# Nanobody variants against a TfoX N-terminal domain-containing protein

The target is a TfoX N-terminal domain-containing protein from Bacteroidota: MSYNQRLADRVRELLEDRDDVTEKAMFSGICFMVDEKMCICVTSTGLLCRVGASKAEEKLENTNCRQMINNGRTMKDFVYVDDTDVEKQQELRYWLSLCLEFNPLAKSSKKKK

Our starting nanobody, numbered sequentially along its chain, is: QLQLQESGPGLVKPSETLSLTCTVSGGSVRTKVYYWGWIRQPPGKGLEWIGHIDSSGSTDYNPSLENRVTISVDTSKNQFSLKLSSVTAADTAVYYCARLVLSFDGIPEVMVRGQGTLVTVSS

Predicted complex (target, then binder):
């Protein structure tokens, strides 16, 4: 599994004060689960952010991020952000904050047997 | 769920120091993601950002107030506070504590706000 390890360490550090975070291998990277719901993933080139459909639409219009499309389907809640766009700590904190604000509203992933 | 509650005297005499505390429940002031701040609304006016503090103790204040403002955090009580010195009638306002983030250009965005507390500056 290949992902940007330094970026993952930065995300892990920002979440270290919480006791409801786990990590899972998903989406060709490492995903941080918050309250058992996918919150943010680190890929080899950046972040996959679960910010909800309304915020995703807003950010696609006014920031440098991209729509997530999976098997021809638009994943409305998600945007990709390049690692070069989160080099500064404030940039990463901002994207992570949007993910954390949405997380209570997110649907839980059902376990598969 | 996160809740913010302001507490402190509702009446302050001119030239004295306004002192408010925000008690945070359902979350931690130690979070590295968010900022903790104060905003106010004078009667008949819009909202004015006062300042904020992060988990490292780093502060940023409204330049119009910075000479009179101190914001601090007490992690052992899960609280943060505002002190505004040398108050005048112009400091009469509803004061809110808030959990904030900063946009890419450094503009504070309120994520969660307390109920607000009226502070009147009067003799």
């Amino acid at each position: 599994m290949s992902y940007n390890q330094r970026l993952a360490d930065r995300v892990r550090e920002l979440l270290e004060d919480r006791d409801d975070v786990t990590e899972k291998a998903m989406f060709s990277g490492i995903c941080f689960m918050v309250d058992e719901k996918m919150c943010i993933c680190v890929t080899s080139t950046g972040l996959l952010c679960r910010v909800g459909a309304s915020k995703a639409e807003e950010k696609l219009e006014n920031t440098n991020c991209r729509q997530m499309i999976n098997n021809g389907r638009t994943m409305k809640d998600f945007v990709y952000v390049d690692d070069t766009d989160v080099e500064k700590q404030q940039e990463l904190r901002y994207w992570l904050s949007l993910c954390l604000e949405f997380n209570p509203l997110a649907k839980s992933s059902k376990k598969k047997k | 769920q996160l809740q913010l509650q302001e507490s402190g005297p509702g009446l302050v005499k001119p030239s004295e120091t306004l002192s408010l505390t925000c008690t945070v429940s359902g979350g931690s002031v130690r979070t590295k993601v968010y900022y903790w701040g104060w905003i106010r609304q004078p009667p008949g006016k819009g909202l004015e950002w006062i300042g904020h503090i992060d988990s490292s103790g780093s502060t940023d204040y409204n330049p119009s107030l910075e000479n009179r403002v101190t914001i601090s955090v007490d992690t052992s009580k899960n609280q943060f506070s505002l002190k505004l010195s040398s108050v005048t009638a112009a400091d009469t306002a509803v004061y809110y504590c808030a959990r904030l983030v900063l946009s890419f250009d450094g503009i504070p965005e309120v994520m969660v706000r307390g109920q607000g507390t009226l502070v009147t500056v009067s003799s």

Every structure and binding outcome here is a prediction, untested by experiment.

Variant 1. Y34D is predicted to weaken binding relative to the start, our first reference. The binder's Tyr34, in CDR1, lies against target Ser97 and Glu101 and hydrogen-bonds to the latter. With aspartate, no reliable complex emerges, plausibly because the ring is gone and one acid would face another.

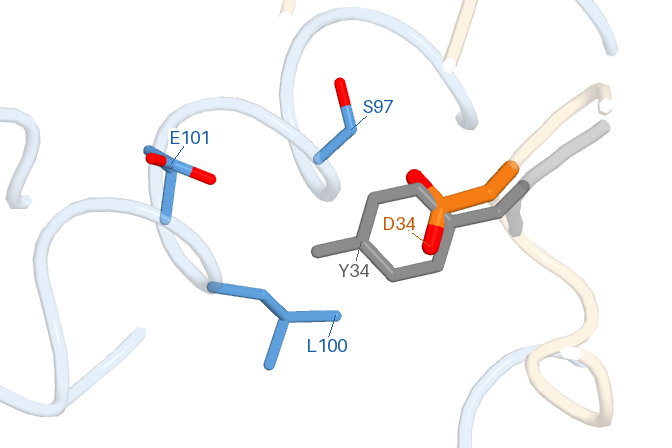
Y34D beside target Ser97, Leu100 and Glu101, with the old side chain gray, the new one orange and target residues blue. In every panel, a dashed line is a polar contact in that particular model; the discussion ignores those that don't recur across predictions.

Variant 2. According to the prediction, V33Y with Y35F makes the binder worse at holding the target. Binder Val33 nestles among target Leu14, Leu96, Ser97 and Leu100, while binder Tyr35 hydrogen-bonds to target Arg93. The variant cannot be placed with confidence, so we cannot separate possible crowding at 33 from the missing hydroxyl at 35.

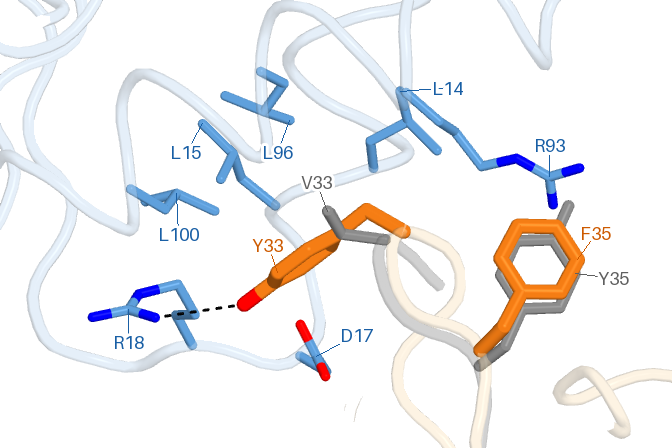
V33Y and Y35F with target Leu14, Arg93, Leu96 and Leu100.

Variant 3. With M111F included, the binder is expected to outbind the reference by far. Both side chains at this CDR3 position rest against target Glu101, and elsewhere binder Asp54 gains a salt bridge to target Arg93. Perhaps the rigid ring fits the helix better than flexible methionine. This becomes our reference.

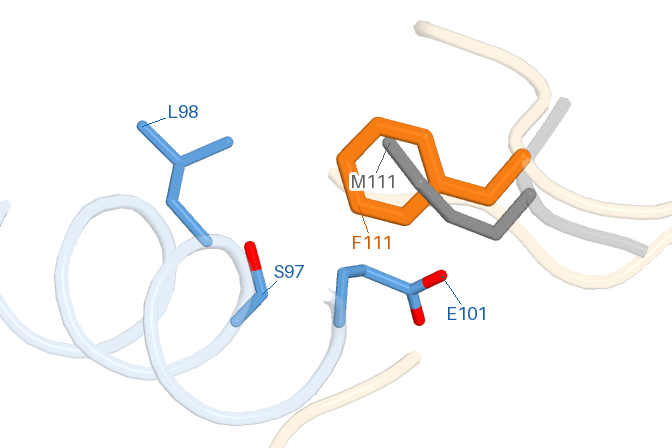
M111F with target Ser97, Leu98 and Glu101.

Variant 4. Carrying T31R and E109M, the binder forms a far weaker predicted interaction than the reference. Its Thr31 only grazes target Asp17, whereas its Glu109 hydrogen-bonds to target Tyr94. Methionine would be a poor partner for that bond, but with paired swaps and no dependable structure, the cause stays open.

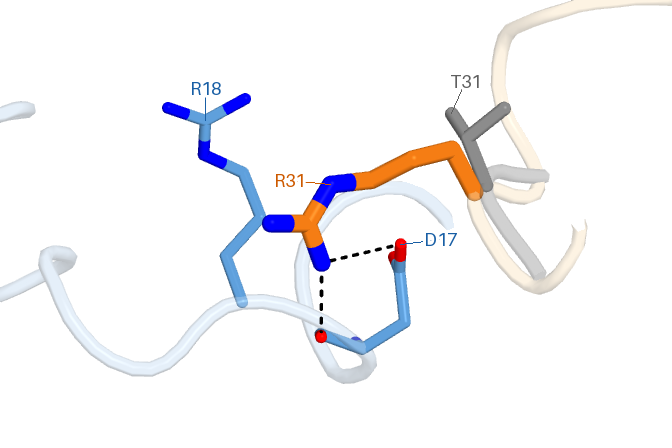
T31R with target Asp17 and Arg18.

Variant 5. Under K32F, predicted binding is impaired. Binder Lys32 touches target Leu14 and forms a salt bridge with Glu16. Phenylalanine keeps the backbone hydrogen bond to target Arg93 and contacts Leu14, Glu16 and Asp17, but cannot pair charges. The binder's Asp54 bridge also goes, and a new hydrogen bond from its Thr31 to target Asp17 apparently cannot compensate.

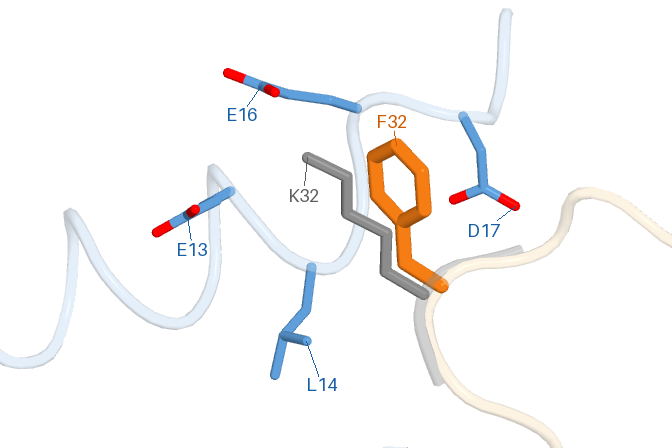
K32F with target Glu13, Leu14, Glu16 and Asp17.

Variant 6. V101I greatly weakens predicted binding. The binder's Val101 sits against target Tyr94, and adding just one carbon leaves no trustworthy bound arrangement. That suggests very little spare room beside this helix.

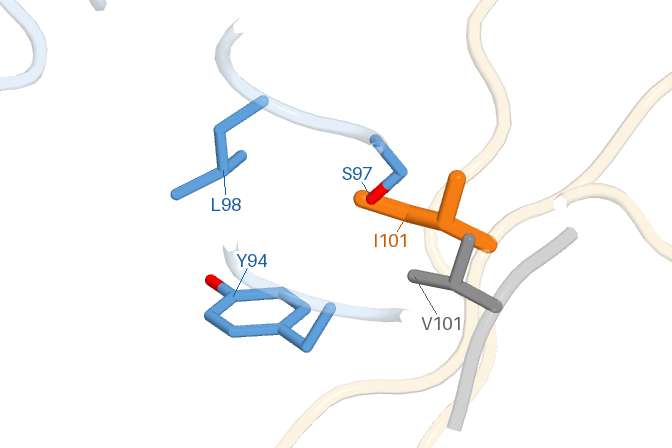
V101I with target Tyr94, Ser97 and Leu98.

Variant 7. In the prediction, V33N makes the binder far worse at holding the target. Valine suits the greasy patch formed by target Leu14, Leu96 and Leu100. Asparagine yields no convincing complex, probably because burying a polar amide among leucines is costly.

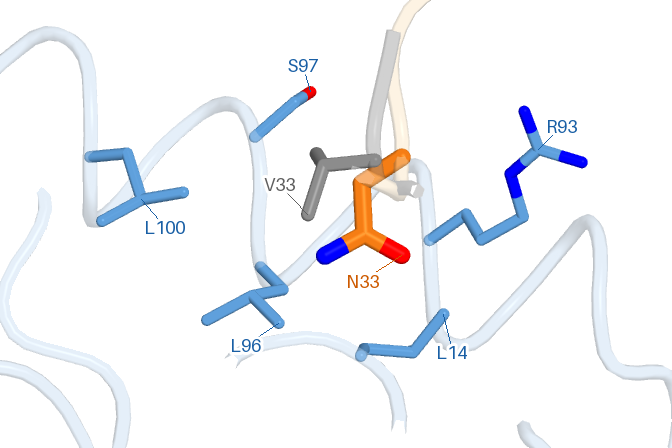
V33N, laid onto the earlier design's pose, with target Leu14, Leu96 and Leu100.

Variant 8. With K32Y and Y35F included, the binder is expected to underperform the reference. Its Tyr32 contacts target Leu14, Glu16 and Asp17, without lysine's salt bridge or backbone bond. Its Phe35 meets target Gln90, where tyrosine hydrogen-bonded to target Arg93. The binder shifts and loses its Asp54 bridge too. Lost polar contacts may explain this, though either swap could be responsible.

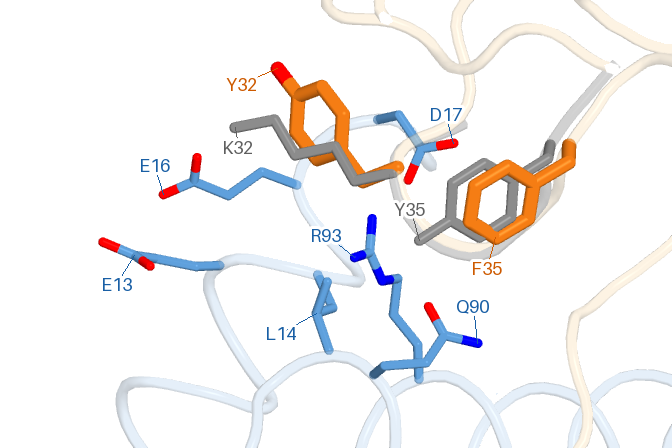
K32Y and Y35F with target Leu14, Glu16, Gln90 and Arg93.

Variant 9. Carrying R30Y, the binder has a weaker modelled interaction than the reference. Arginine only brushes target Asp17, while tyrosine settles against it, and binder Phe111 reaches target Leu98. However, binder Val33 loses target Leu96, and binder Asp54 loses target Arg93. Those losses may outweigh the added contact.

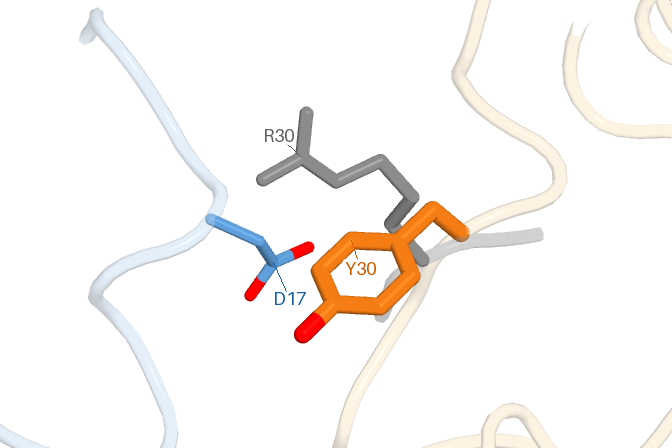
R30Y with target Asp17.

Variant 10. Under K32G, computed binding is severely impaired. Glycine removes the side chain that meets target Leu14 and pairs with Glu16, and it may also loosen CDR1. The binder finds no well-defined placement.

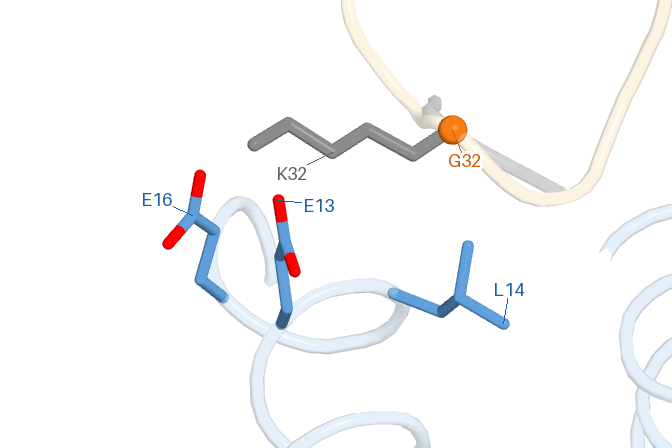
K32G with target Glu13, Leu14 and Glu16.

Variant 11. T31S together with D105K improves predicted binding. Binder Ser31 skims target Asp17 just as threonine does, and neither residue at binder position 105 makes lasting contact with the target. The contacts don't explain the gain, and we cannot credit either swap alone. Both carry forward into the new reference.

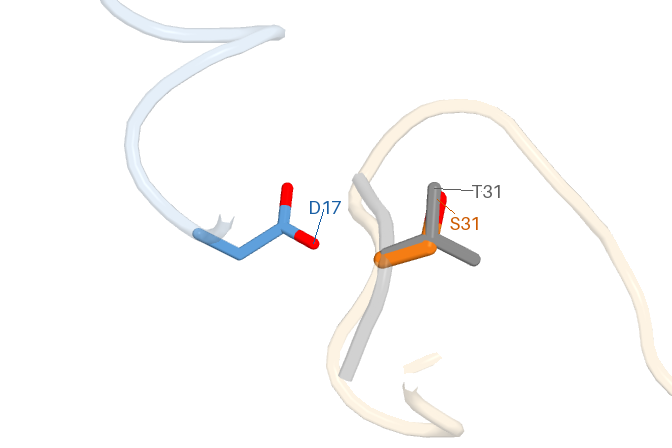
T31S with target Asp17.

Variant 12. According to the prediction, V101L leaves the binder much worse at holding the target. In this reference, binder Val101 touches target Tyr94 and Ser97, while leucine retains only Ser97. Taken with the isoleucine result, this suggests that valine's compact shape matters, and hydrophobicity alone is not enough.

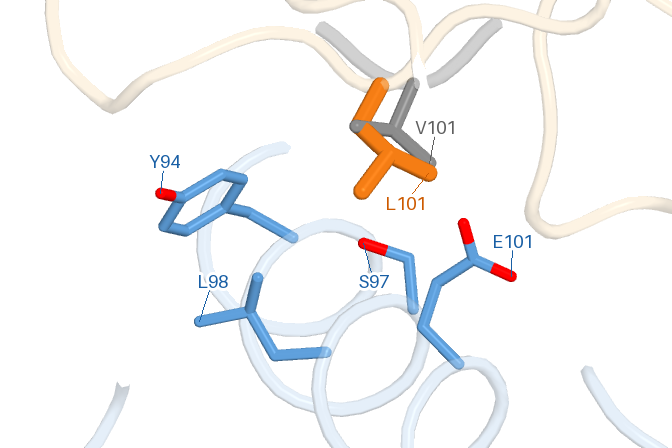
V101L with target Tyr94, Ser97 and Leu98.

Variant 13. With R30Y added to the current reference, the binder is expected to fall behind it. Tyrosine again turns a glancing contact with target Asp17 into a closer one. This time no contacts disappear elsewhere, so the losses in variant 9 cannot be the whole story, and the decline remains unexplained.

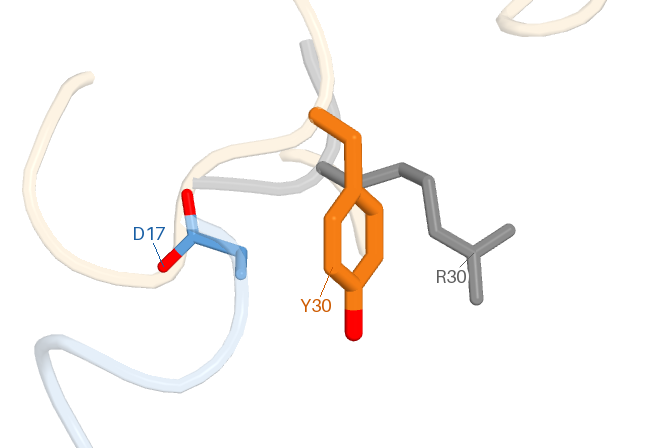
R30Y beside target Asp17.

Variant 14. Carrying F111R, the binder forms a far stronger predicted interaction than the reference. Phenylalanine leans on target Leu98 and Glu101. Arginine gives up Leu98 but still lies along Glu101, adding a salt bridge to it and a hydrogen bond to target Ser97. Binder Tyr34 also picks up contact with Ser97 as binder Val101 loses it. A long, positive side chain seems well matched to this acidic spot, and this becomes the reference.

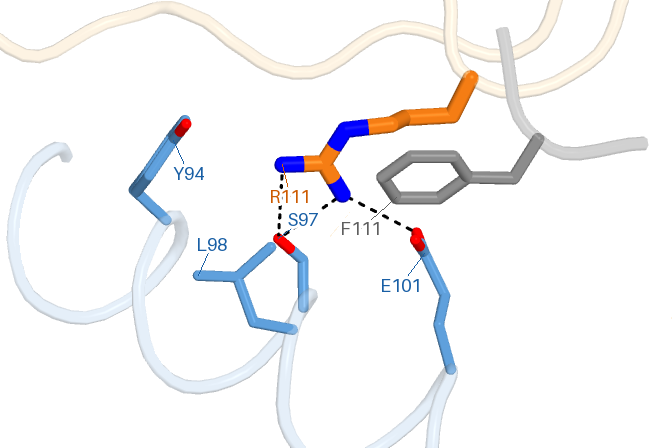
F111R with target Ser97, Leu98 and Glu101.

Variant 15. Under S31R and R111K, predicted binding is greatly impaired. Binder Arg31 gains a salt bridge to target Asp17 and a hydrogen bond to its backbone, but approaches the target's positive Arg18. Binder Lys111 keeps the bridge to target Glu101, without arginine's packing or its bond to Ser97. Meanwhile, binder Tyr34 loses its Ser97 contact and its hydrogen bond to Glu101, and binder Arg99 loses its bridge to Glu101. Charge alone may not sustain this network, though neither swap is isolated.

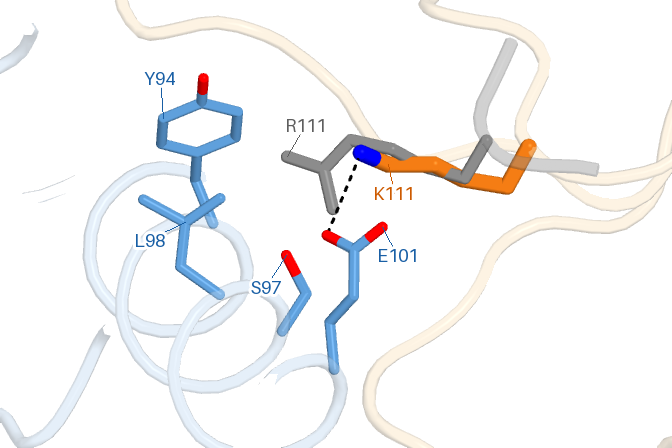
R111K with target Ser97, Leu98 and Glu101.

Variant 16. Y34N with Y35E sharply weakens modelled binding. Binder Asn34 gives up tyrosine's contacts with target Ser97 and Glu101 and hardly reaches Arg93. Binder Glu35 forms a salt bridge with Arg93 in place of tyrosine's packing and hydrogen bond. Binder Arg111 loses its Ser97 bond and nears the target's like-charged Lys55. Apparently the new bridge cannot make up for what the tyrosines provide.

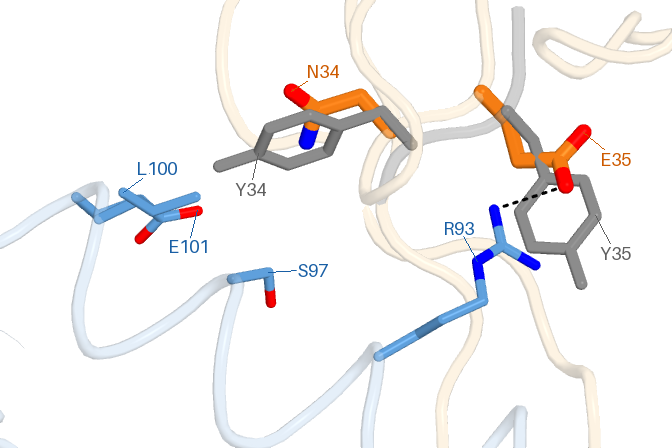
Y34N and Y35E with target Arg93, Ser97 and Glu101.

Variant 17. The prediction is that V33I with Y34T makes the binder far worse at holding the target. Binder Val33 and Tyr34 make backbone hydrogen bonds to target Arg93 and together cover its neighbours Leu96, Ser97, Leu100 and Glu101. The variant gives no reliable complex. Isoleucine may crowd the leucines, threonine may fall short of Glu101, or both.

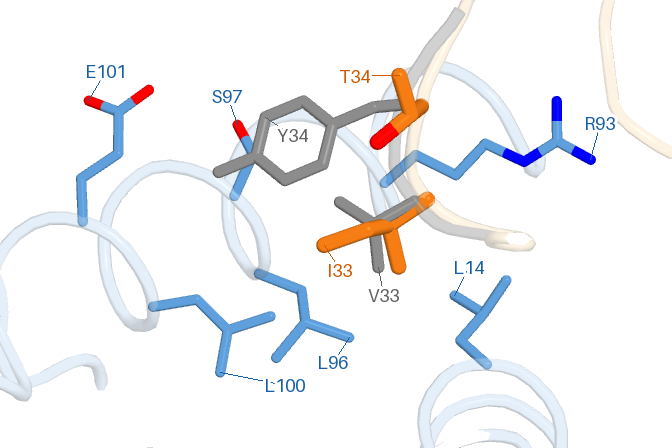
V33I and Y34T with target Arg93, Leu96, Ser97, Leu100 and Glu101.

So our best design is variant 14, which differs from the start by T31S, D105K and M111R. It is predicted to bind far better than the start, with a confidently modelled interface: QLQLQESGPGLVKPSETLSLTCTVSGGSVRSKVYYWGWIRQPPGKGLEWIGHIDSSGSTDYNPSLENRVTISVDTSKNQFSLKLSSVTAADTAVYYCARLVLSFKGIPEVRVRGQGTLVTVSS

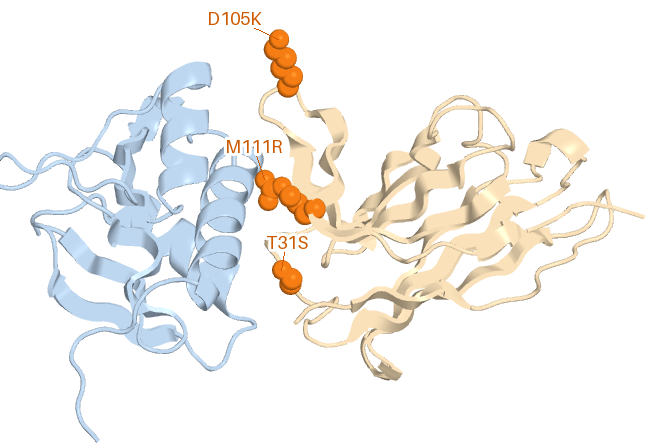
The final complex, with the target pale blue, the binder pale orange and side chains that differ from the start as orange spheres.

What, then, does this target want? The predictions favor a binder that covers the target helix from Gln90 to Glu101 and reaches across to Leu14 and Glu16. In CDR1, they favor positive Lys32 for target Glu16, small hydrophobic Val33 for the leucine patch, and tyrosines at 34 and 35 that both pack against and hydrogen-bond to target Glu101 and Arg93, respectively.

In CDR3, they favor compact Val101 against target Tyr94, and Arg111 joining binder Arg99 at target Glu101. Binder Glu109 hydrogen-bonds to Tyr94. The binder's Leu102 and Ser103 meet target Gln90, and its Phe104 lies against target Thr63, Glu91, Tyr94 and Trp95, although no swap tests these three positions.

On the binder, the predictions argue against larger side chains at 101, aromatics or glycine at 32, asparagine at 33, aspartate at 34 and tyrosine at 30. They also caution us against judging a new contact without checking what is lost around it.